The target was a DUF4178 domain-containing protein from Bacteria division TA06: MTRLILSLVEPDTLWANYWFGSALPDTYPIEHAWLYEQEMFLRDTIDVPEGYAAYGTYIRISEGPGTYGLELYYAGAFLGRDTIEVGGWMLPSLELPVR

The starting binder was a nanobody of 118 residues: QVQLQESGGGLVQAGGSLRLSCAASGTTISTAMVGWYRQAPGKERELVAGIFPFGSTEYADSVKSRFTISRDNAKNTVYLQMNSLKPEDTAVYYCAALDVLRGNTHYWGQGTQVTVSS

Predicted complex (target, then binder):
């Protein structure tokens, strides 16, 4: 039942929320590998405390429009991924991007 | 002080329905991840249903199509509608909440017993 969902939050934030399926029996260092167009641009390891059954984090959109992703790892083992499309049309604005 | 209070448990015959409520005080749960977990005797607490901050939902395969999670922000409450109950659904049901915007602290309720008789 481990599920990761990415959400675009106005104006420019990606939220990641995920479940472990049951409460953690110990503190788990979870690696968060953020991707833009399938290339890692940010990696962060967060200690998720014992007893937690879920966690969340966020980043600001920094690479512009495109496909963003997050992959989760524990001790090198892949836990899950999700991707989300961020386009210029998805940002709340009275102005469109100028070419 | 943050508290989550479950209610709506009880004894019900197989095939019956119950609605569980998880009412929050001391915080708002409008942007929280909220999950319902259950624990049967001698087993680990397992996720049954969850609702993400923006409304997406997830269900354990064993309860999919029978259970529905929902959120009422005006009442600061999350519900679990349980239909077509089976004896194997017997457990203590807990709600849990975590909000990345509110310190990422994971809160648990005290639990409500659900007993499904055959």
């Amino acid at each position: 039942m481990t599920r990761l969902i990415l959400s675009l939050v106005e104006p420019d934030t990606l939220w990641a929320n995920y479940w472990f399926g049951s409460a953690l029996p110990d503190t788990y260092p979870i690696e968060h590998a953020w991707l833009y167009e399938q290339e890692m641009f940010l990696r962060d390891t967060i200690d998720v405390p014992e007893g937690y059954a879920a966690y969340g984090t966020y980043i600001r959109i920094s690479e512009g429009p495109g496909t963003y992703g997050l992959e989760l790892y524990y001790a090198g083992a892949f836990l899950g991924r999700d991707t989300i499309e961020v386009g210029g049309w998805m940002l709340p604005s009275l102005e469109l991007p100028v070419r | 002080q943050v508290q989550l209070q479950e209610s709506g448990g009880g004894l019900v015959q197989a095939g019956g329905s119950l609605r569980l409520s998880c009412a929050a005080s001391g915080t708002t749960i409008s942007t929280a991840m909220v999950g319902w977990y259950r624990q049967a005797p001698g087993k680990e607490r397992e996720l049954v249903a969850g609702i993400f901050p923006f409304g997406s939902t997830e269900y354990a395969d064993s309860v999919k199509s029978r259970f529905t999670i929902s959120r009422d922000n005006a009442k600061n409450t999350v519900y679990l509608q349980m239909n077509s109950l089976k004896p194997e659904d017997t457990a203590v049901y807990y709600c849990a909440a975590l909000d990345v915007l509110r310190g990422n602290t994971h809160y648990w309720g005290q639990g409500t017993q659900v007993t499904v008789s055959s």

The site lay across target strands carrying Arg3, Ile5, Trp15, Asn17, Trp19 and Ala54 to Gly56, and two loops, Phe20 to Ala23 and Gly51 to Ala53. The nanobody's CDR1 and CDR2 rested on the strands, CDR3 reached target Trp15 and the stretch from Tyr52 onward, and framework residues met both loops. Numbering is sequential along each chain and follows no antibody scheme. Every structure and binding effect here was computed rather than measured, so any could be mistaken.

The first mutant combined Ser56Thr, Leu101Arg and His106Phe, and its predicted interface was better than that of the starting design. Thr56 settled against target Ile5, which serine had only grazed, while Arg101 drew back from target Trp15. Phe106 gave up histidine's hydrogen bonds but extended its packing from target Tyr52 and Ala53 to Ala54, a plausible fit for a nonpolar ring. No single edit could yet take the credit, and all three entered the baseline, our best design so far.

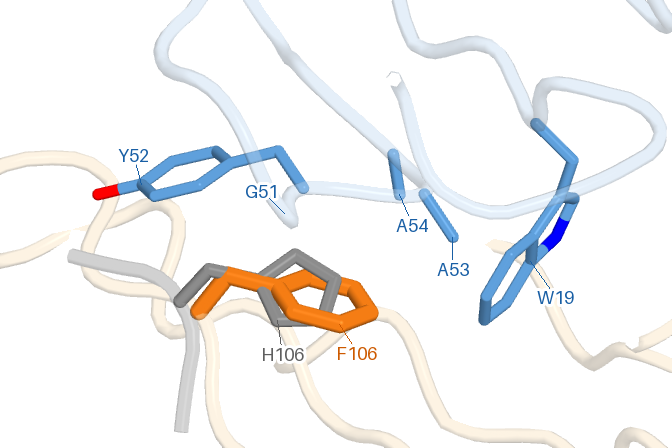
His106Phe, with the old side chain in gray, the new one in orange, and target residues including Tyr52, Ala53 and Ala54 in blue. Only one of the repeated predictions is pictured each time, with dashes for its possible hydrogen bonds; the text goes by what most predictions agree on, which may be fewer bonds.

After Ile51Gln, Tyr59Asp and Phe106Leu, the binder was predicted to hold the target more loosely than the baseline did. The first two positions had little or no target contact either way. Leu106 gained a backbone hydrogen bond to target Tyr52 but no longer covered Ala53 and Ala54, making it the natural suspect. The edits were dropped.

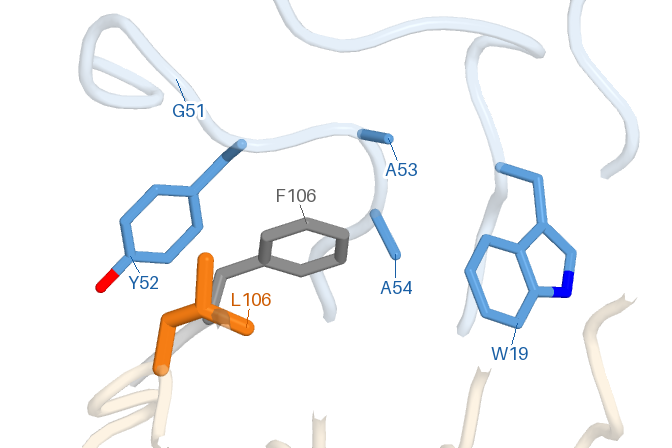
Phe106Leu beside target Tyr52, Ala53 and Ala54.

Next, Thr105Gly lowered computed binding and was set aside. Both residues only brushed target Tyr52, but packing was lost elsewhere, on target Arg3, Gly21 and Ser22. Glycine frees the backbone, so it may have made CDR3 less steady.

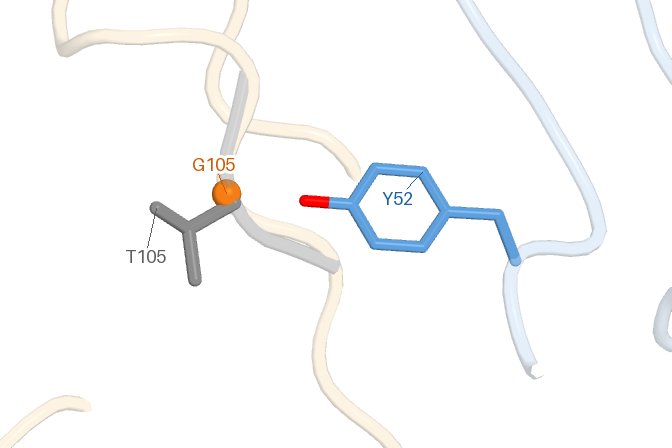
Thr105Gly near target Tyr52.

The mutant carrying Gly50Phe, Pro53Gln and Asn104Gln was a far worse predicted binder than the baseline. Beforehand, Gly50 had lain at the edge of target Trp19, Pro53 against target Asn17, and Asn104 along target Tyr55 and Gly56. The mutant could not be placed reliably, so its contacts were unknown. A ring in place of glycine might have crowded the interface, but that was only a guess.

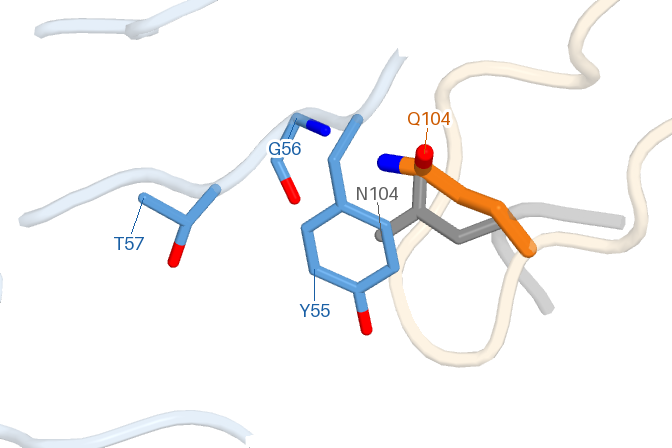
Asn104Gln, with the mutant laid onto the earlier design's pose, near target Tyr55, Gly56 and Thr57.

The expected effect of Phe52Leu, Ala96Tyr and Phe106Ile was much weaker binding. Leu52 kept target Ile5, Asn17 and Trp19 but lost Arg3, and Ile106 left target Ala53 and Ala54. Tyr96 did add a hydrogen bond to target Trp19, though apparently that could not make up for the other changes, which included removing two aromatic rings. The baseline stood.

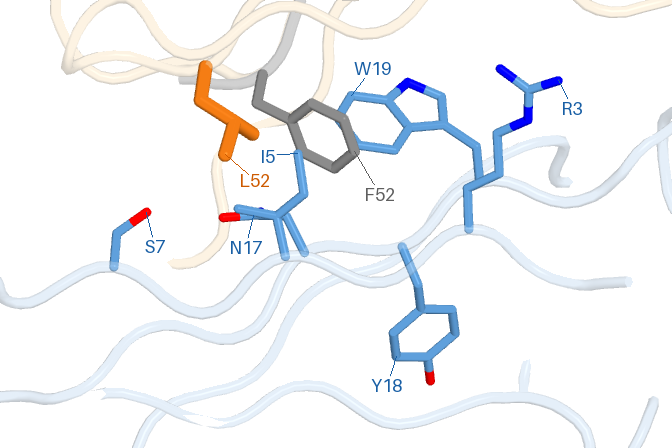
Phe52Leu among target Arg3, Ile5, Asn17 and Trp19.

The takeaway for Thr105Val was that predicted binding improved, and this became the baseline. The contacts did not explain it, since valine, like threonine, hardly met target Tyr52. Both side chains branch near the backbone and favor an extended chain. Together with the glycine result, this suggested that CDR3 benefited from that shape and had no need of the hydroxyl.

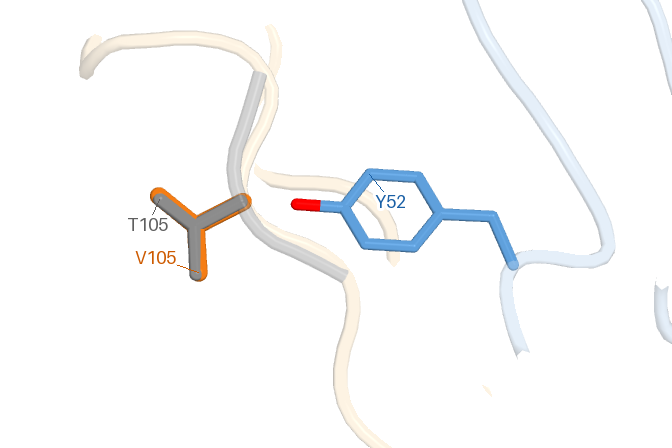
Thr105Val near target Tyr52.

With Pro53Phe, the modelled interface was worse than that of the baseline. This CDR2 residue gained packing on target Trp15 and a backbone hydrogen bond to Asn17, but stopped packing against Asn17. Perhaps the large, rigid ring could not lie against both residues at once. Proline stayed.

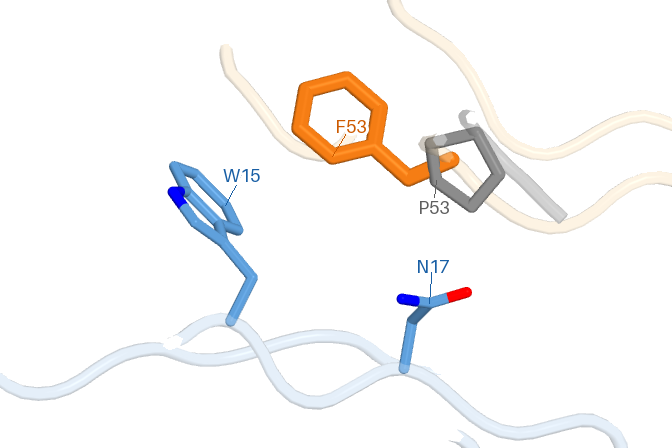
Pro53Phe beside target Trp15 and Asn17.

After Val100Tyr, the binder was expected to hold on about as tightly as the baseline did. Either side chain leaned on target Trp15, so the larger ring seemed to be tolerated without adding anything, and valine was retained.

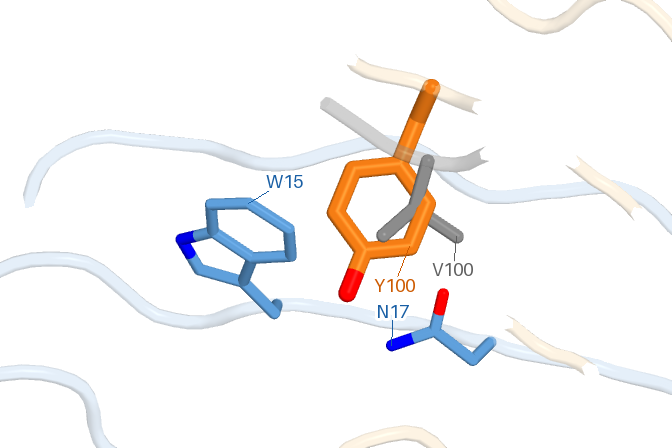
Val100Tyr beside target Trp15 and Asn17.

Phe106Gln sharply lowered predicted binding. Glutamine made hydrogen bonds to the target backbone at Gly51 and Ala53, but surrendered the packing on Ala53 and Ala54. The binder's Tyr37 also lost its contacts with target Trp19, Phe20 and Ser22. New hydrogen bonds must repay the cost of taking polar groups out of water, and here they were probably a poor trade for the ring.

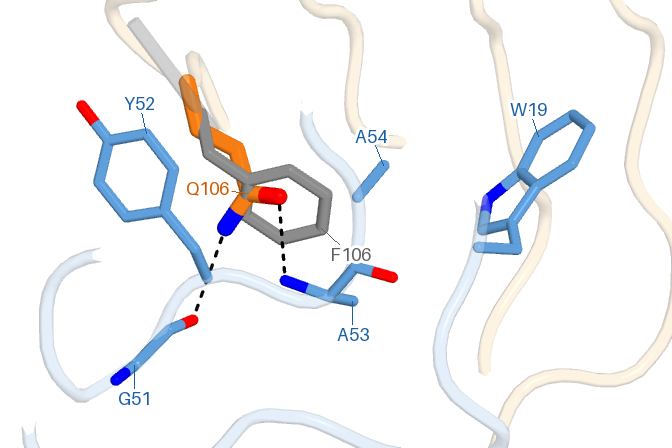
Phe106Gln among target Gly51, Tyr52, Ala53 and Ala54.

The mutant with Val34Ile, Leu98Ile and Val105Lys was computed to be a worse binder than the baseline. Positions 34 and 105 remained at the fringe of the target. Ile98 added target Tyr52 to leucine's contacts with Ala54 and Tyr55, while binder Asn104 lost its backbone hydrogen bond to that same Tyr52. CDR3 may have shifted, but the blame could not be divided, and none of the edits was kept.

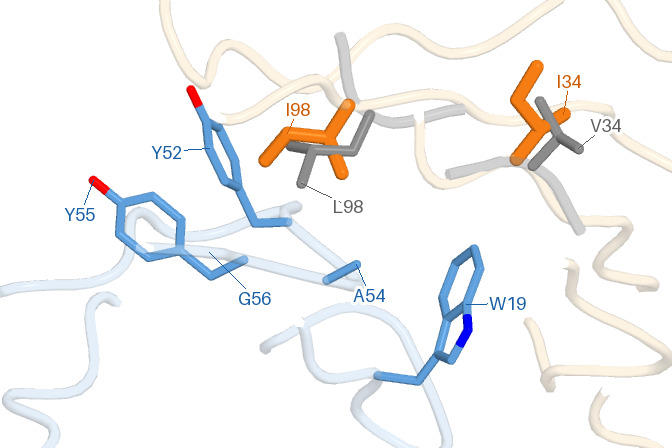
Leu98Ile and Val34Ile with target Trp19, Tyr52, Ala54 and Tyr55.

The predicted effect of Arg101Leu was much weaker binding. This edit restored the starting residue, so it isolated arginine's value in this baseline. Yet arginine had no stable target contact, whereas leucine lay against target Trp15 and came with extra packing from binder Pro53 and Val100. The contacts, then, gave no explanation. A charged side chain may simply have suited an exposed spot better, and Arg101 stayed.

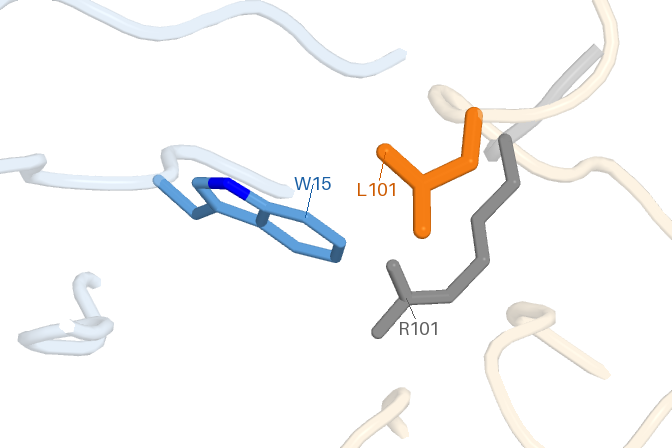
Arg101Leu near target Trp15.

For Val100Ala, the message was that computed binding deteriorated greatly. Alanine still touched target Trp15, and the only contact lost was the packing of binder Leu47 on target Gly21, which hardly accounted for the size of the drop. Since tyrosine had matched valine, position 100 perhaps needed a minimum of bulk.

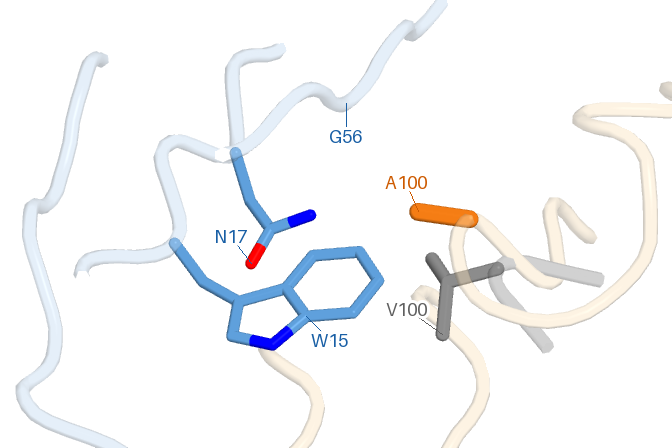
Val100Ala with target Trp15, Asn17 and Gly56.

With Asn104Gln alone, the predicted interface was worse than the baseline's. Glutamine preserved the backbone hydrogen bond to target Tyr52 and the packing on Tyr55 and Gly56, but lost the hydrogen bond to the Gly56 backbone. Its extra methylene probably carried the amide out of position, and asparagine remained.

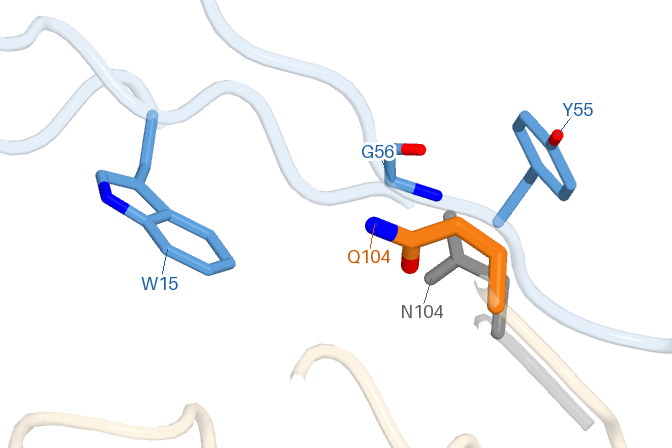
Asn104Gln with target Trp15, Tyr55 and Gly56.

After Pro53Leu, the binder was predicted to grip the target more tightly, and this mutant became the baseline. Leucine kept proline's packing on target Asn17, reached Trp15, and added a backbone hydrogen bond to Asn17. Phenylalanine had made those same gains while losing the Asn17 packing, so leucine's advantage seemed to be fitting both residues. That apparently outweighed the packing lost by binder Leu47 on target Gly21 and by binder Val100 on target Trp15.

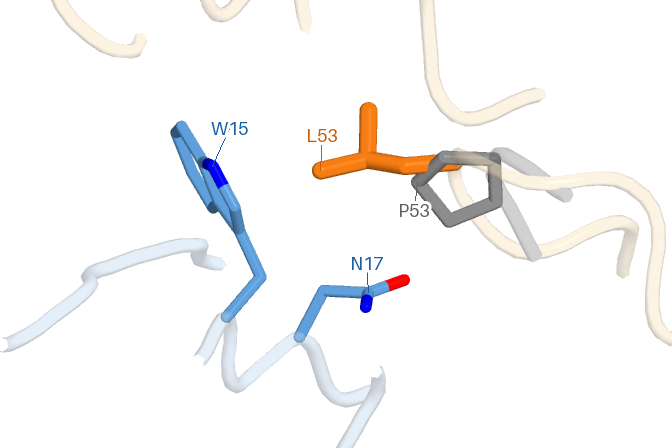
Pro53Leu beside target Trp15 and Asn17.

Together, Gly35Ser, Asn104Arg and Phe106Met lowered expected binding severely, leaving no trustworthy arrangement of the complex. Gly35 had only skimmed target Trp19, but Asn104 and Phe106 had held the target stretch from Tyr52 to Gly56. Replacing either alone had already been costly, so losing both was a plausible cause, though serine could have contributed.

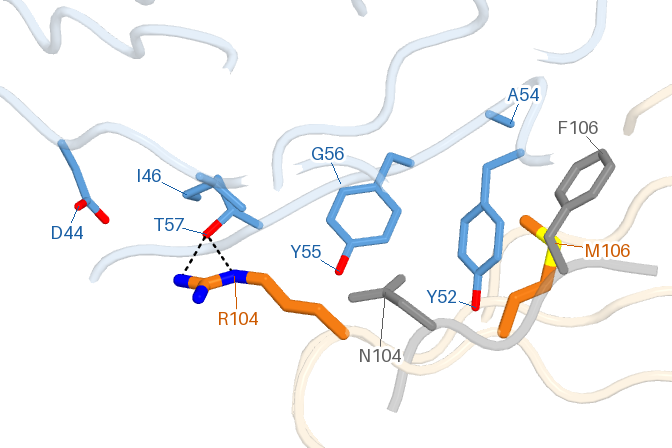
Asn104Arg and Phe106Met with target Tyr52, Ala54, Tyr55 and Gly56.

The Leu53Asn mutant was modelled as a poorer binder than the baseline. Asparagine formed a hydrogen bond with target Asn17 but packed against neither it nor Trp15. Because the two side chains are broadly similar in shape, this pointed to leucine's nonpolar surface as the useful feature.

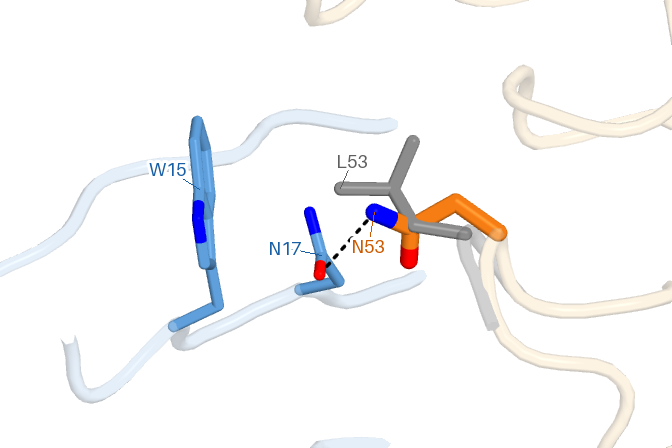
Leu53Asn beside target Trp15 and Asn17.

The computed effect of Phe106Leu on its own was much weaker binding. Leucine still rested on target Tyr52 but lost the backbone hydrogen bond there, along with the packing on Ala53 and Ala54. In the binder's framework, Arg45 and Trp108 also let go of target Ser22 and Ala23, respectively. Being nonpolar was apparently not enough, and the broad, flat ring seemed to matter.

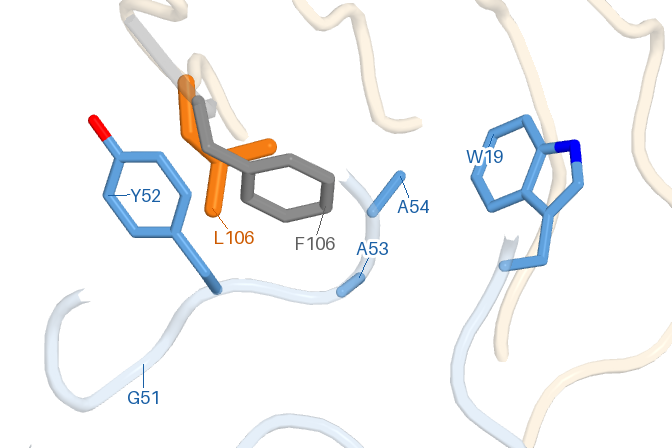
Phe106Leu among target Trp19, Tyr52, Ala53 and Ala54.

The upshot for Tyr59Asp was that predicted binding held steady. The backbone hydrogen bond to target Arg3 faded to a glancing contact, while binder Val100 regained target Trp15. The tyrosine ring seemed to contribute little, but with no gain the baseline was unchanged.

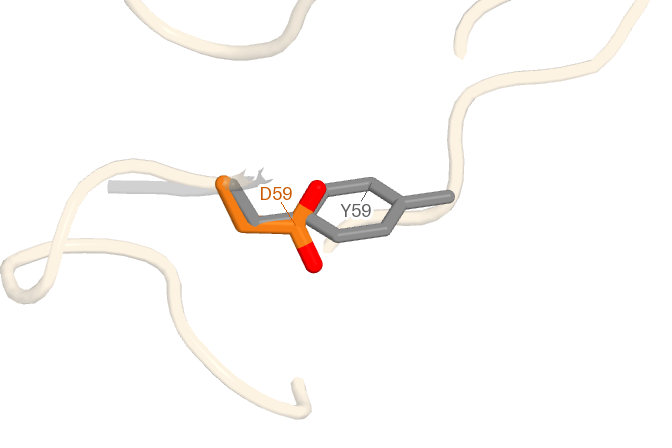
Tyr59Asp, with no target residue close enough to be drawn.

For Leu53Arg, the predicted interface was far worse than that of the baseline. No dependable placement emerged, so there were no new contacts to compare. A long, charged side chain presumably fitted poorly where leucine had nestled against target Trp15 and Asn17.

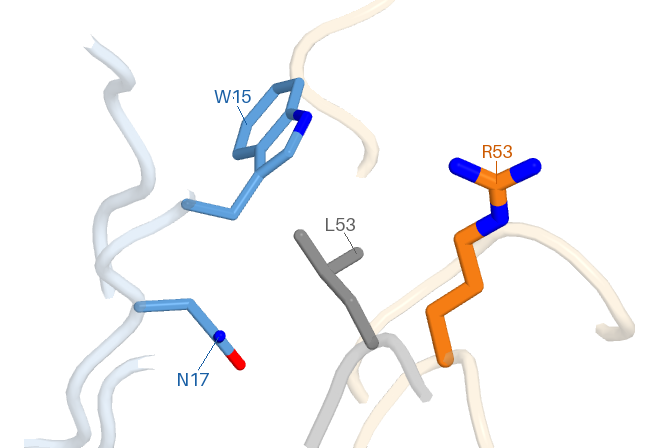
Leu53Arg, with the mutant laid onto the earlier design's pose, near target Trp15 and Asn17.

The best design overall carried Pro53Leu, Ser56Thr, Leu101Arg, Thr105Val and His106Phe. It had a confidently modelled interface and was predicted to bind far better than the start.

Its sequence was: QVQLQESGGGLVQAGGSLRLSCAASGTTISTAMVGWYRQAPGKERELVAGIFLFGTTEYADSVKSRFTISRDNAKNTVYLQMNSLKPEDTAVYYCAALDVRRGNVFYWGQGTQVTVSS

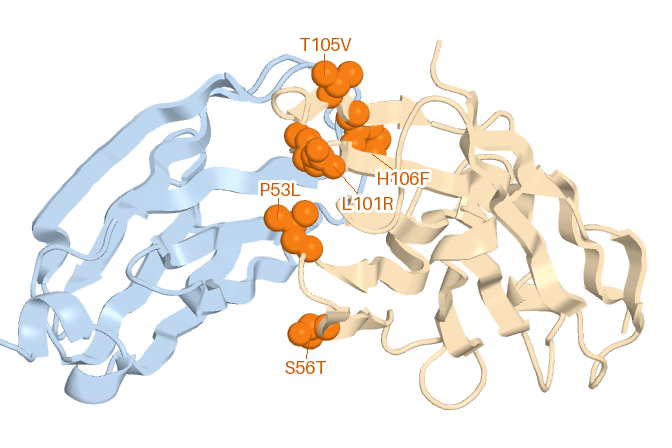
The whole final complex, with the target in pale blue, the binder in pale orange, and the side chains that differ from the start as orange spheres.

So what did this target want from a binder? In CDR3, the predictions favored phenylalanine at 106, spread over target Tyr52, Ala53 and Ala54, and asparagine at 104, with the reach to bond to the target's Gly56 backbone. In CDR2, they favored a medium-sized nonpolar residue, leucine, at 53, against target Trp15 and Asn17. They also preferred valine at 105, arginine over leucine at 101, and more bulk than alanine at 100, although direct contacts did not account for those choices.

Around these positions, binder Met33, Tyr37, Leu47 and Phe52 gathered on target Trp19, binder Phe54 covered target Ser7, Val9 and Trp15, and binder Glu58 formed a salt bridge with target Arg3. Binder Thr56 met target Ile5, while binder Leu98 and Trp108 helped hold the target stretch from Gly51 to Tyr55. None of these was edited alone, so their individual worth remained open.

The predictions argued against aliphatic or polar replacements for the ring at 106, a longer side chain at 104, glycine at 105, and aromatic, polar or charged residues at 53. Above all, they favored keeping well-fitted nonpolar packing at 53 and 106 over trading it for hydrogen bonds.